Designing an antibody against a GntR-family repressor

This site mixes exposed hydrophobic side chains with charged groups and open backbone, spread mostly over helices and loops. A binder has to cover the greasy parts while leaving the polar groups a partner or access to water. The target is the GntR-family acetoin transport repressor from Lactiplantibacillus.

Target sequence: MPFATNGAPYYEQLVMQIKQQIVQEVLRPGDQLPSIRAMASEMHLNPNTVSKAYQILEHQRAVYTVKGRGTFVSESSQIATDSNAVDDLQTRLQSLLTEAQFLGISAQQVQAWVTTAYQKGESRDEYPS

Starting antibody Fv: VH: QVQLVQSGAEVKKPGASVKVSCKASGYTFTDYYMHWVRQAPGQGLEWMGYIYLESGYTKYAQNFQDRVTMTRDTSISTAYMELSRLRSDDTAVYYCARENTDVLAIGILDYWGQGTTVTVSS VL: DIVMSQSPSSLSASVGDRVTITCKSSQSNTFLFKFRQLFAWYQQKPGKSPKLLIYWASTRASGVPDRFSGSGSGTDFTLTISSLQPEDFATYYCQQYGKHFTFGQGTKLEIK

Structure prediction before any mutation:
Amino acid sequence: MPFATNGAPYYEQLVMQIKQQIVQEVLRPGDQLPSIRAMASEMHLNPNTVSKAYQILEHQRAVYTVKGRGTFVSESSQIATDSNAVDDLQTRLQSLLTEAQFLGISAQQVQAWVTTAYQKGESRDEYPS
Amino acid sequence: QVQLVQSGAEVKKPGASVKVSCKASGYTFTDYYMHWVRQAPGQGLEWMGYIYLESGYTKYAQNFQDRVTMTRDTSISTAYMELSRLRSDDTAVYYCARENTDVLAIGILDYWGQGTTVTVSS
Amino acid sequence: DIVMSQSPSSLSASVGDRVTITCKSSQSNTFLFKFRQLFAWYQQKPGKSPKLLIYWASTRASGVPDRFSGSGSGTDFTLTISSLQPEDFATYYCQQYGKHFTFGQGTKLEIK
């Protein structure tokens, strides 16, 4: 139920969920993630799927492993030093923006999407009700 | 024995600053966040912010963002909260409280200091 | 930020009563989809520091008697005291934590 069956592999969905929780500051630098077994049990995932997600996060320097201790959220400064990841992201974004133009989506609409996405990631006052 | 011992009561005038200390013992200080929470007389609990004691990373409640500074000295296992530009409505008891960094072991604010009364009056 | 609406504001009860305190948040706050509810309950007696009772919405803190139980998910949470004891007369606070660390306004539980 928590994972979409729409074609994205479950390990990619778990990677993105953990990154979202880091961006939202639910997971903070130095926090310890659940063990592979605990995460797999609670999320109804194969342990190999969780292991793959954790390996990807570690390769991206989002987390680090201390042998015998567990897996921990990295300091944000370590993530920001990976210029190759930034270049790859920019290339993928350019491809998405080409697709948006093909679909007739304006730059103003794309800017509105960006503003909304970054506002959801920030600590802000409550929404109007 | 886990203990959080806070500095003594303070009386301040409007416009001044106050710095409250919280000395920890009985556990590994840097495995934790330290939160600061205040309580005005007859009122509820108000979260002010936290500091991650290993790195010094901080997060402040929006209402205090401009006036609060949280620091620590790991060599003496002590956290500090400084509130500047004091107003009479800053009169409150100020608490420190710890939070474990292990997300499966987090009993969020499991130990609290005894509180520090800060009175702001002309 | 998040609004926490705690109910009732005050409550009178007798020793032995079953007591229910509710708390509603304006937003859900969970760890990894719905793996853990980032929600806690505290007890505070006059002149004393708050004491953690419940975290993860339903997990009792160390040393908390079995008569205290927490339940709920999403935006609606409940603290239940199954058989009120003399030492349970206090003010109770809910808290959402994680991204935001917002307390409810409190429920004062009084004898009789």

All structures and binding changes here come from a computational model, and none is measured. H: and L: mark the binder's heavy and light chains, each numbered sequentially, and unprefixed residues are the target's. Each trial builds on the reference, the best design so far.

1. What does L:F31M + L:G98L do? Prediction: The pair is predicted to weaken binding. In CDR-L1, L:F31 rests on L27, whereas methionine only grazes Q21. The new leucine in CDR-L3 meets V26, but the binder shifts and L:F33 leaves P2 and F3. Either substitution could be responsible, and the starting design remains the reference.

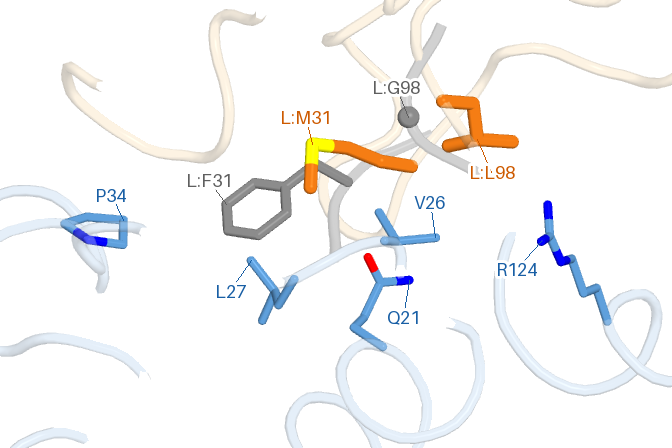
L:F31M + L:G98L near Q21, V26 and L27, with old side chains gray, new ones orange and target residues blue. Dashes in these pictures mark polar contacts in a single prediction; the description keeps to bonds found in a majority of the models.

2. How does H:D102L + L:F31Q + L:K99V fare? Prediction: Binding is expected to weaken, so the reference stays. The substitutions remove the ring lying on L27 and a lysine that contacts Q24 and S123 and hydrogen-bonds to the K120 backbone. H:D102 only skims Q32. The variant cannot be placed reliably on the target, so its new contacts are unknown.

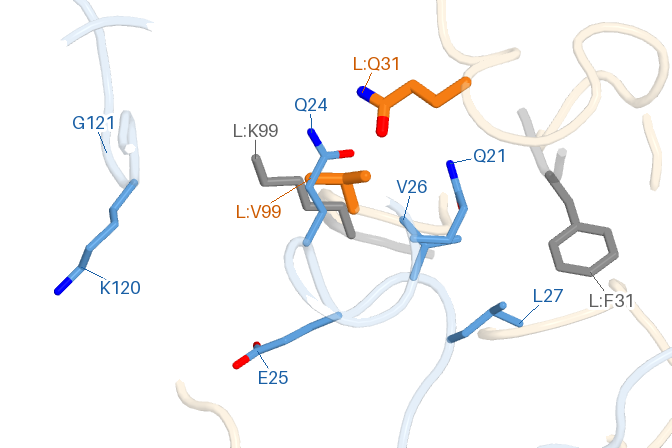
L:K99V and L:F31Q with Q24, L27 and K120.

3. What follows from H:T101I + H:D102N + L:F35L? Prediction: These are predicted to strengthen binding, and all three enter the reference. In CDR-H3, isoleucine keeps the backbone hydrogen bond to Q32, and asparagine, like aspartate, hardly reaches that residue. L:L35 retains M43 but gives up E42. Shedding a negative charge may suit a loop that carries D31, though the contacts offer no clear explanation.

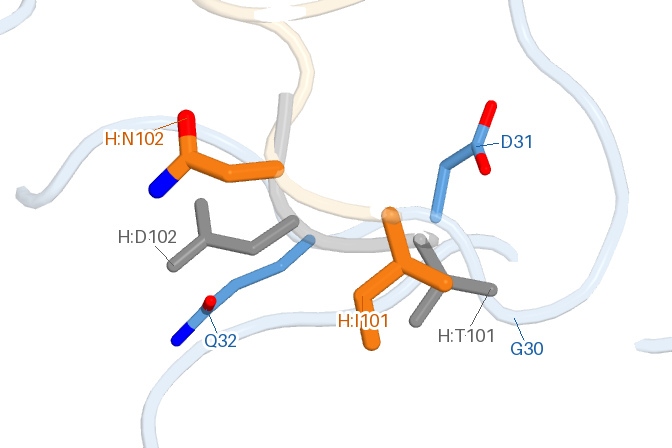
H:T101I and H:D102N beside G30, D31 and Q32.

4. What happens with H:I101Q + L:T30K + L:F33L? Prediction: Modelled binding weakens, and the set is dropped. H:Q101 loses the backbone bond to Q32, L:K30 loses the one to Q21, and L:L33 leaves P2, F3 and M43. As the binder moves, H:V103 also loses its bond to Q32. Broken backbone pairing is a plausible cause.

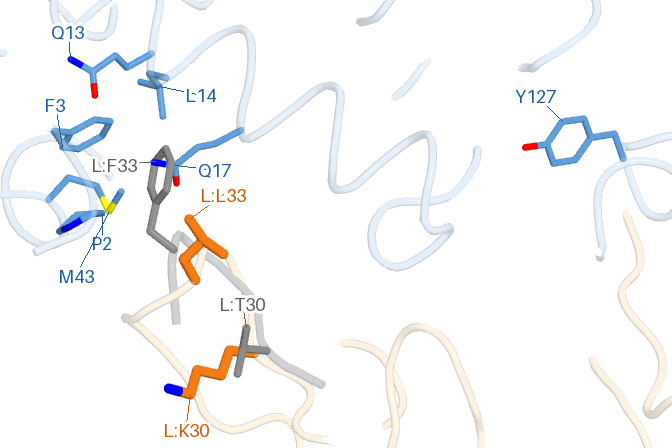
L:F33L and L:T30K with P2, F3, Q17 and M43.

5. What is the effect of H:Y33L + L:F33I + L:L38Y? Prediction: This combination is predicted to weaken binding and is discarded. In CDR-H1, H:Y33 lies against R28 and hydrogen-bonds to D31, a bond that leucine's side chain cannot make. In the shifted complex, L:I33 loses the phenylalanine's packing and L:Y38 finds no lasting partner. The cost cannot be assigned to one substitution.

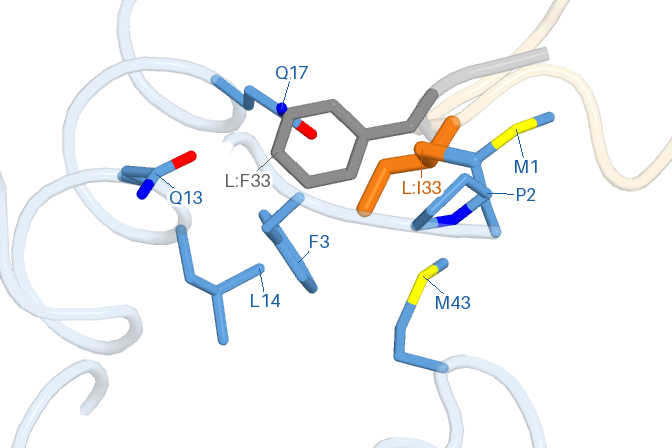
L:F33I with P2, F3, Q17 and M43.

6. How does H:I106K + L:Y97S compare? Prediction: The pair is predicted to strengthen binding and is carried forward. The CDR-H3 lysine preserves isoleucine's contact with V26, adding a hydrogen bond to that backbone and a salt bridge to D31, although positive R28 is close. Neither L:Y97 nor L:S97 holds a target contact. Lysine's long, amine-tipped chain may fit this mixed surface, but serine could contribute indirectly.

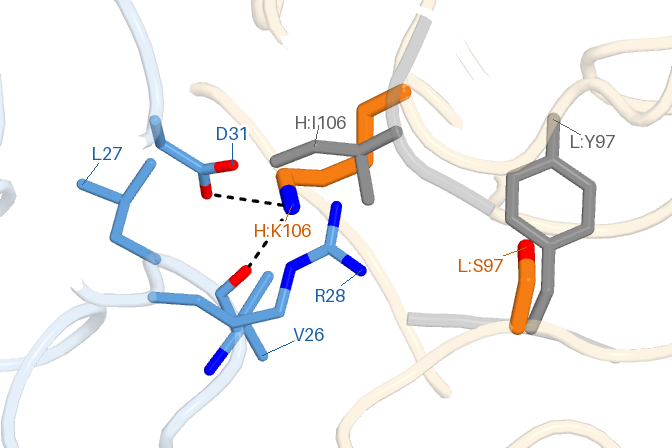
H:I106K + L:Y97S with V26, R28 and D31.

7. What about H:D31E + L:L35F + L:T102I? Prediction: Computed binding is about the same, so the reference stands. H:E31 loses a faint contact with R69, and the restored L:F35 lacks leucine's contact with M43. Neither L:T102 nor L:I102 engages the target steadily. These positions appear peripheral here.

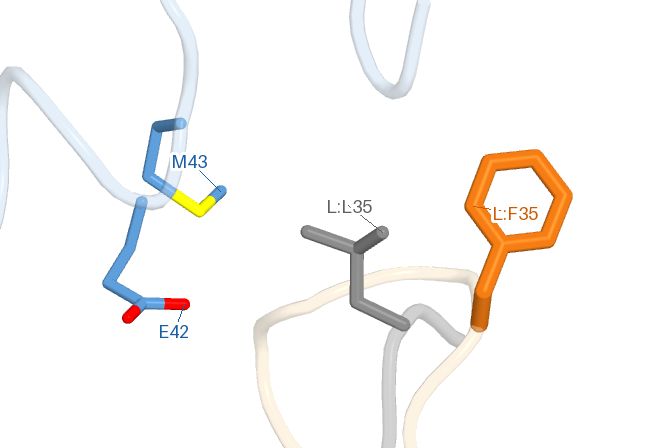
L:L35F with E42 and M43.

8. What does H:Y33R + H:Y52N + L:F101Y do? Prediction: Little change in binding is expected, and the set is not kept. Arginine replaces tyrosine's hydrogen bonds to D31 with a salt bridge, H:N52 loosens the CDR-H2 contact with G30, and L:Y101 has no steady partner. The binder shifts, separating H:Y50 and H:E99 from R28 while H:Y57 and H:K59 move against it. Gains and losses may cancel.

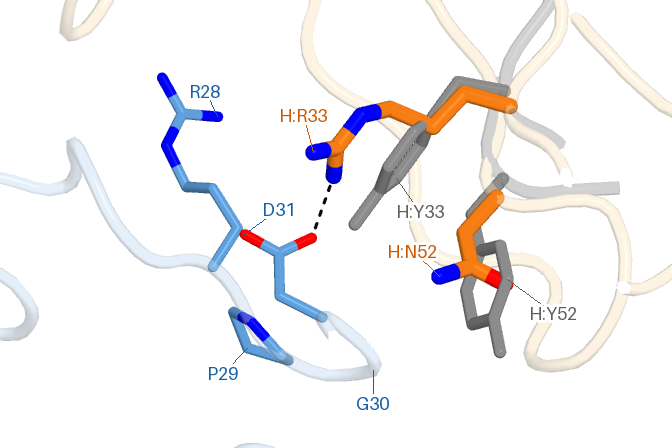
H:Y33R and H:Y52N along R28, P29, G30 and D31.

9. How does L:R36H fare? Prediction: It leaves modelled binding essentially unchanged, and arginine stays. The CDR-L1 salt bridge to E42 becomes a hydrogen bond, suggesting that a polar partner is enough for this helix glutamate.

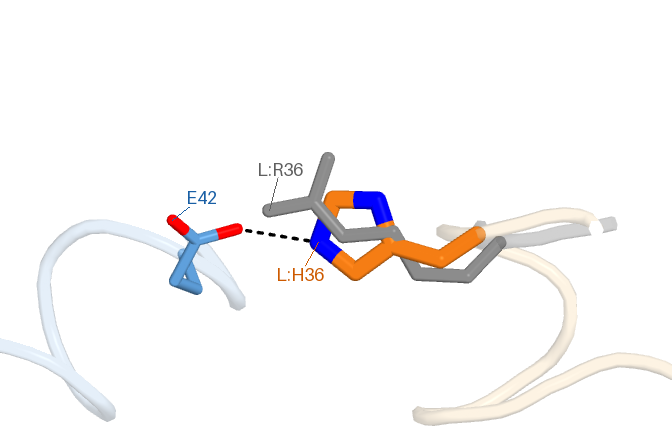
L:R36H beside E42.

10. What happens with H:K106L + L:R36H? Prediction: Binding is predicted to hold level, and the reference is retained. Histidine again bonds to E42, while leucine gives up the V26 hydrogen bond and the D31 salt bridge. That tolerance cautions against crediting trial 6 to lysine's polar contacts alone.

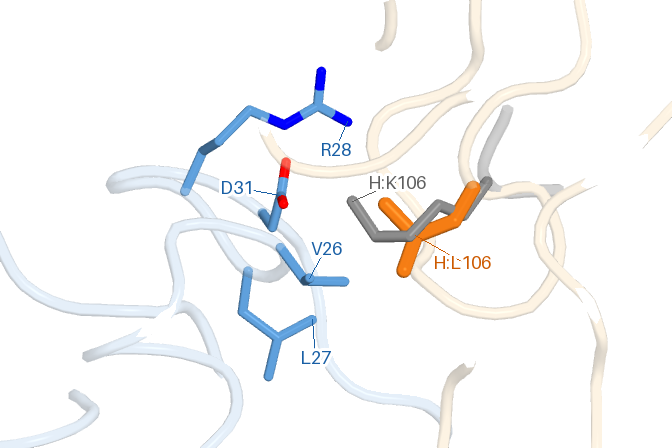
H:K106L with V26, R28 and D31.

11. What comes of L:F33M? Prediction: Expected binding is similar, so phenylalanine remains. Methionine keeps P2, F3 and Q17 but loses L14 and M43. A flexible hydrophobic chain seems an adequate substitute for the ring.

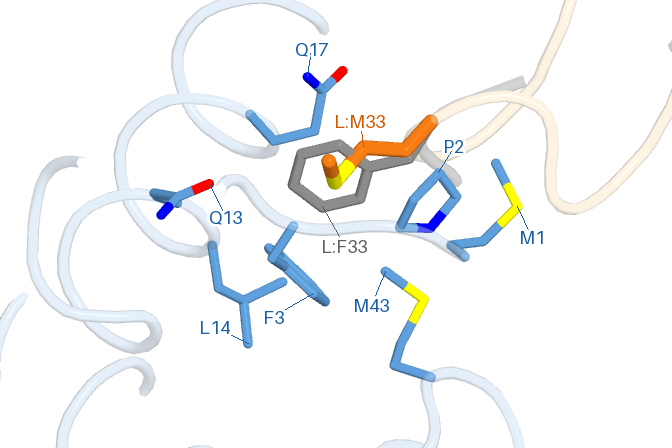
L:F33M among P2, F3, L14, Q17 and M43.

12. How does H:N102D + L:T30S compare? Prediction: The pair makes no clear difference to computed binding and is set aside. H:D102 brushes Q32 just as asparagine does, and L:S30 turns a glancing contact with Q21 into a backbone hydrogen bond. Restoring the negative charge carries no evident cost, which casts doubt on the charge explanation in trial 3.

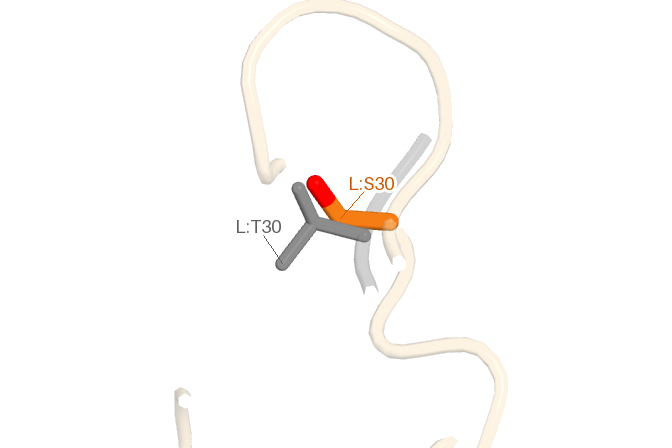
L:T30S, with no target residue near enough to draw.

13. What does H:T58I do? Prediction: Binding is predicted to stay much the same, and threonine is kept. Neither side chain at this CDR-H2 position makes lasting contact with the target, which probably explains the indifference.

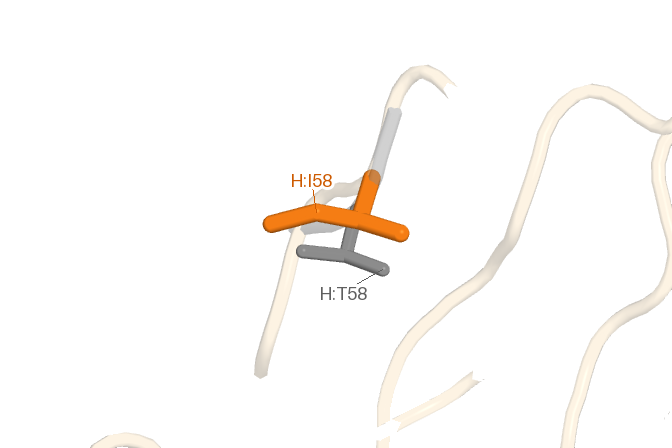
H:T58I, with no target residue in drawing range.

14. What is the effect of L:F33G? Prediction: Modelled binding is roughly unchanged, and the reference stays. Glycine abandons the packing against P2, F3, L14, Q17 and M43, leaving only a light touch on Q17. The contacts do not explain this tolerance, and a well-surrounded side chain may contribute less than it appears to.

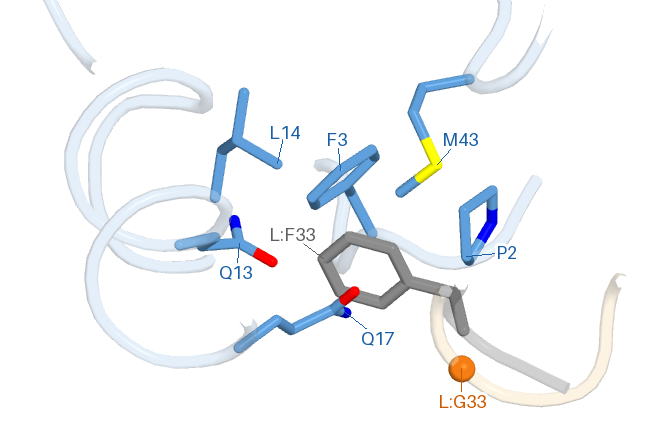
L:F33G with P2, F3, L14, Q17 and M43.

15. What follows from H:K59H + L:F33V? Prediction: No real change in binding is computed, and neither substitution is adopted. Histidine loses the CDR-H2 salt bridge to E25. Valine retains only Q17, adding a hydrogen bond through its own backbone, while L:L32 gains contacts with Q17 and Q21 that may compensate.

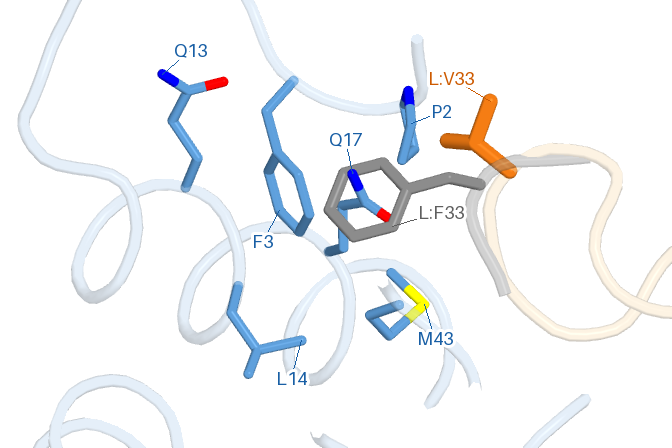
L:F33V with F3, L14, Q17 and M43.

16. How does L:T30S + L:F33L fare? Prediction: Expected binding roughly matches the reference, which stands. Serine's backbone again bonds to Q21, and leucine keeps all the ring's partners except L14. This suggests that L:F33L alone does not account for trial 4, although the reference differs.

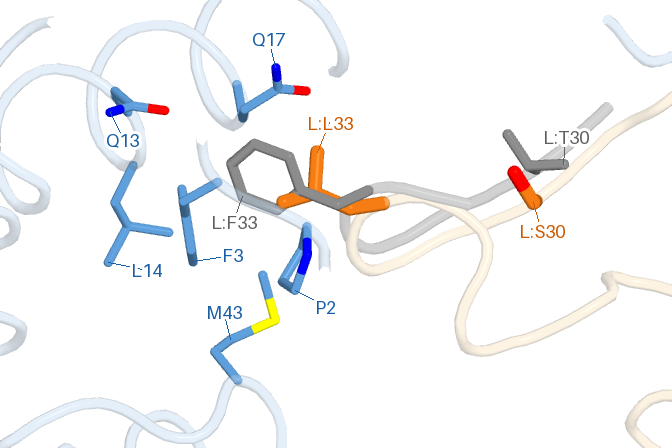
L:T30S + L:F33L with P2, F3, Q17 and M43.

17. What happens with L:G98Q? Prediction: It is predicted to strengthen binding and joins the reference. Glycine has no steady contact, and glutamine only skirts E25 and V26. Elsewhere, H:S55 and H:Y57 engage E75, L:F31 moves from L27 to V26, and CDR-L1 loses some packing. The benefit may be indirect, but the H:S55 bond also appears with leucine here in trial 1, so that bond guarantees nothing.

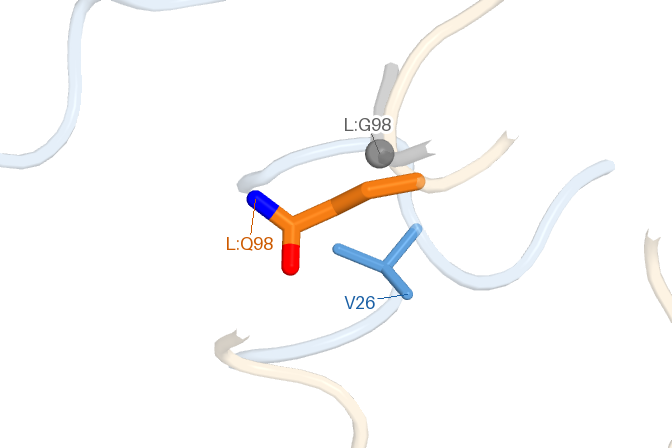
L:G98Q beside V26.

The best design carries H:T101I + H:D102N + H:I106K + L:F35L + L:Y97S + L:G98Q. It is predicted to bind far more strongly than the start, with moderate confidence in the modelled interface.

Final sequence: VH: QVQLVQSGAEVKKPGASVKVSCKASGYTFTDYYMHWVRQAPGQGLEWMGYIYLESGYTKYAQNFQDRVTMTRDTSISTAYMELSRLRSDDTAVYYCARENINVLAKGILDYWGQGTTVTVSS VL: DIVMSQSPSSLSASVGDRVTITCKSSQSNTFLFKLRQLFAWYQQKPGKSPKLLIYWASTRASGVPDRFSGSGSGTDFTLTISSLQPEDFATYYCQQSQKHFTFGQGTKLEIK

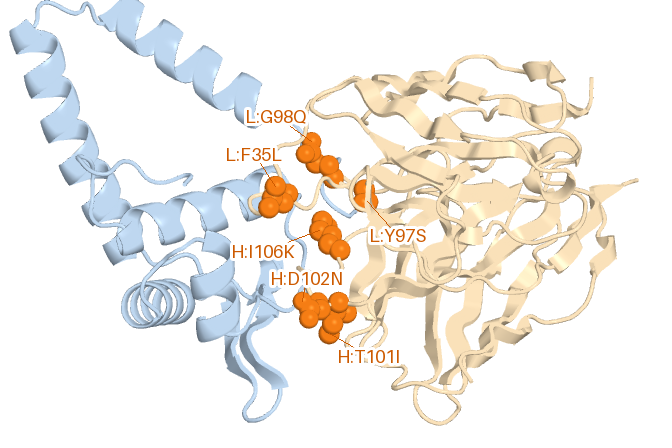
The final complex, with the target pale blue, the binder pale orange and side chains that differ from the start as orange spheres.

The predictions favor a binder that follows the target loop from V26 to P34. H:I101 and H:V103 pair with the Q32 backbone, while hydrophobic H:V103 and H:L104 cover P34. H:Y33 and H:Y50 lay rings against R28, acidic H:E99 answers its charge, and H:Y33 gives D31 a polar partner. Near V26, the preferred design has glutamine at L:98, the only gain traced to one substitution, and lysine at H:106 alongside serine at L:97, though leucine at H:106 is tolerated.

On the helices, the favored arrangement has CDR-L1 backbone bonds to Q21, hydrophobic cover for M43 and a hydrogen-bond donor at L:36 for E42. L:33 accepts various sizes, at least before L:G98Q is added. The models argue against combinations that replace the L:F31 ring, put leucine at H:33 or break the backbone pairing with Q32, though none of these changes is tested alone.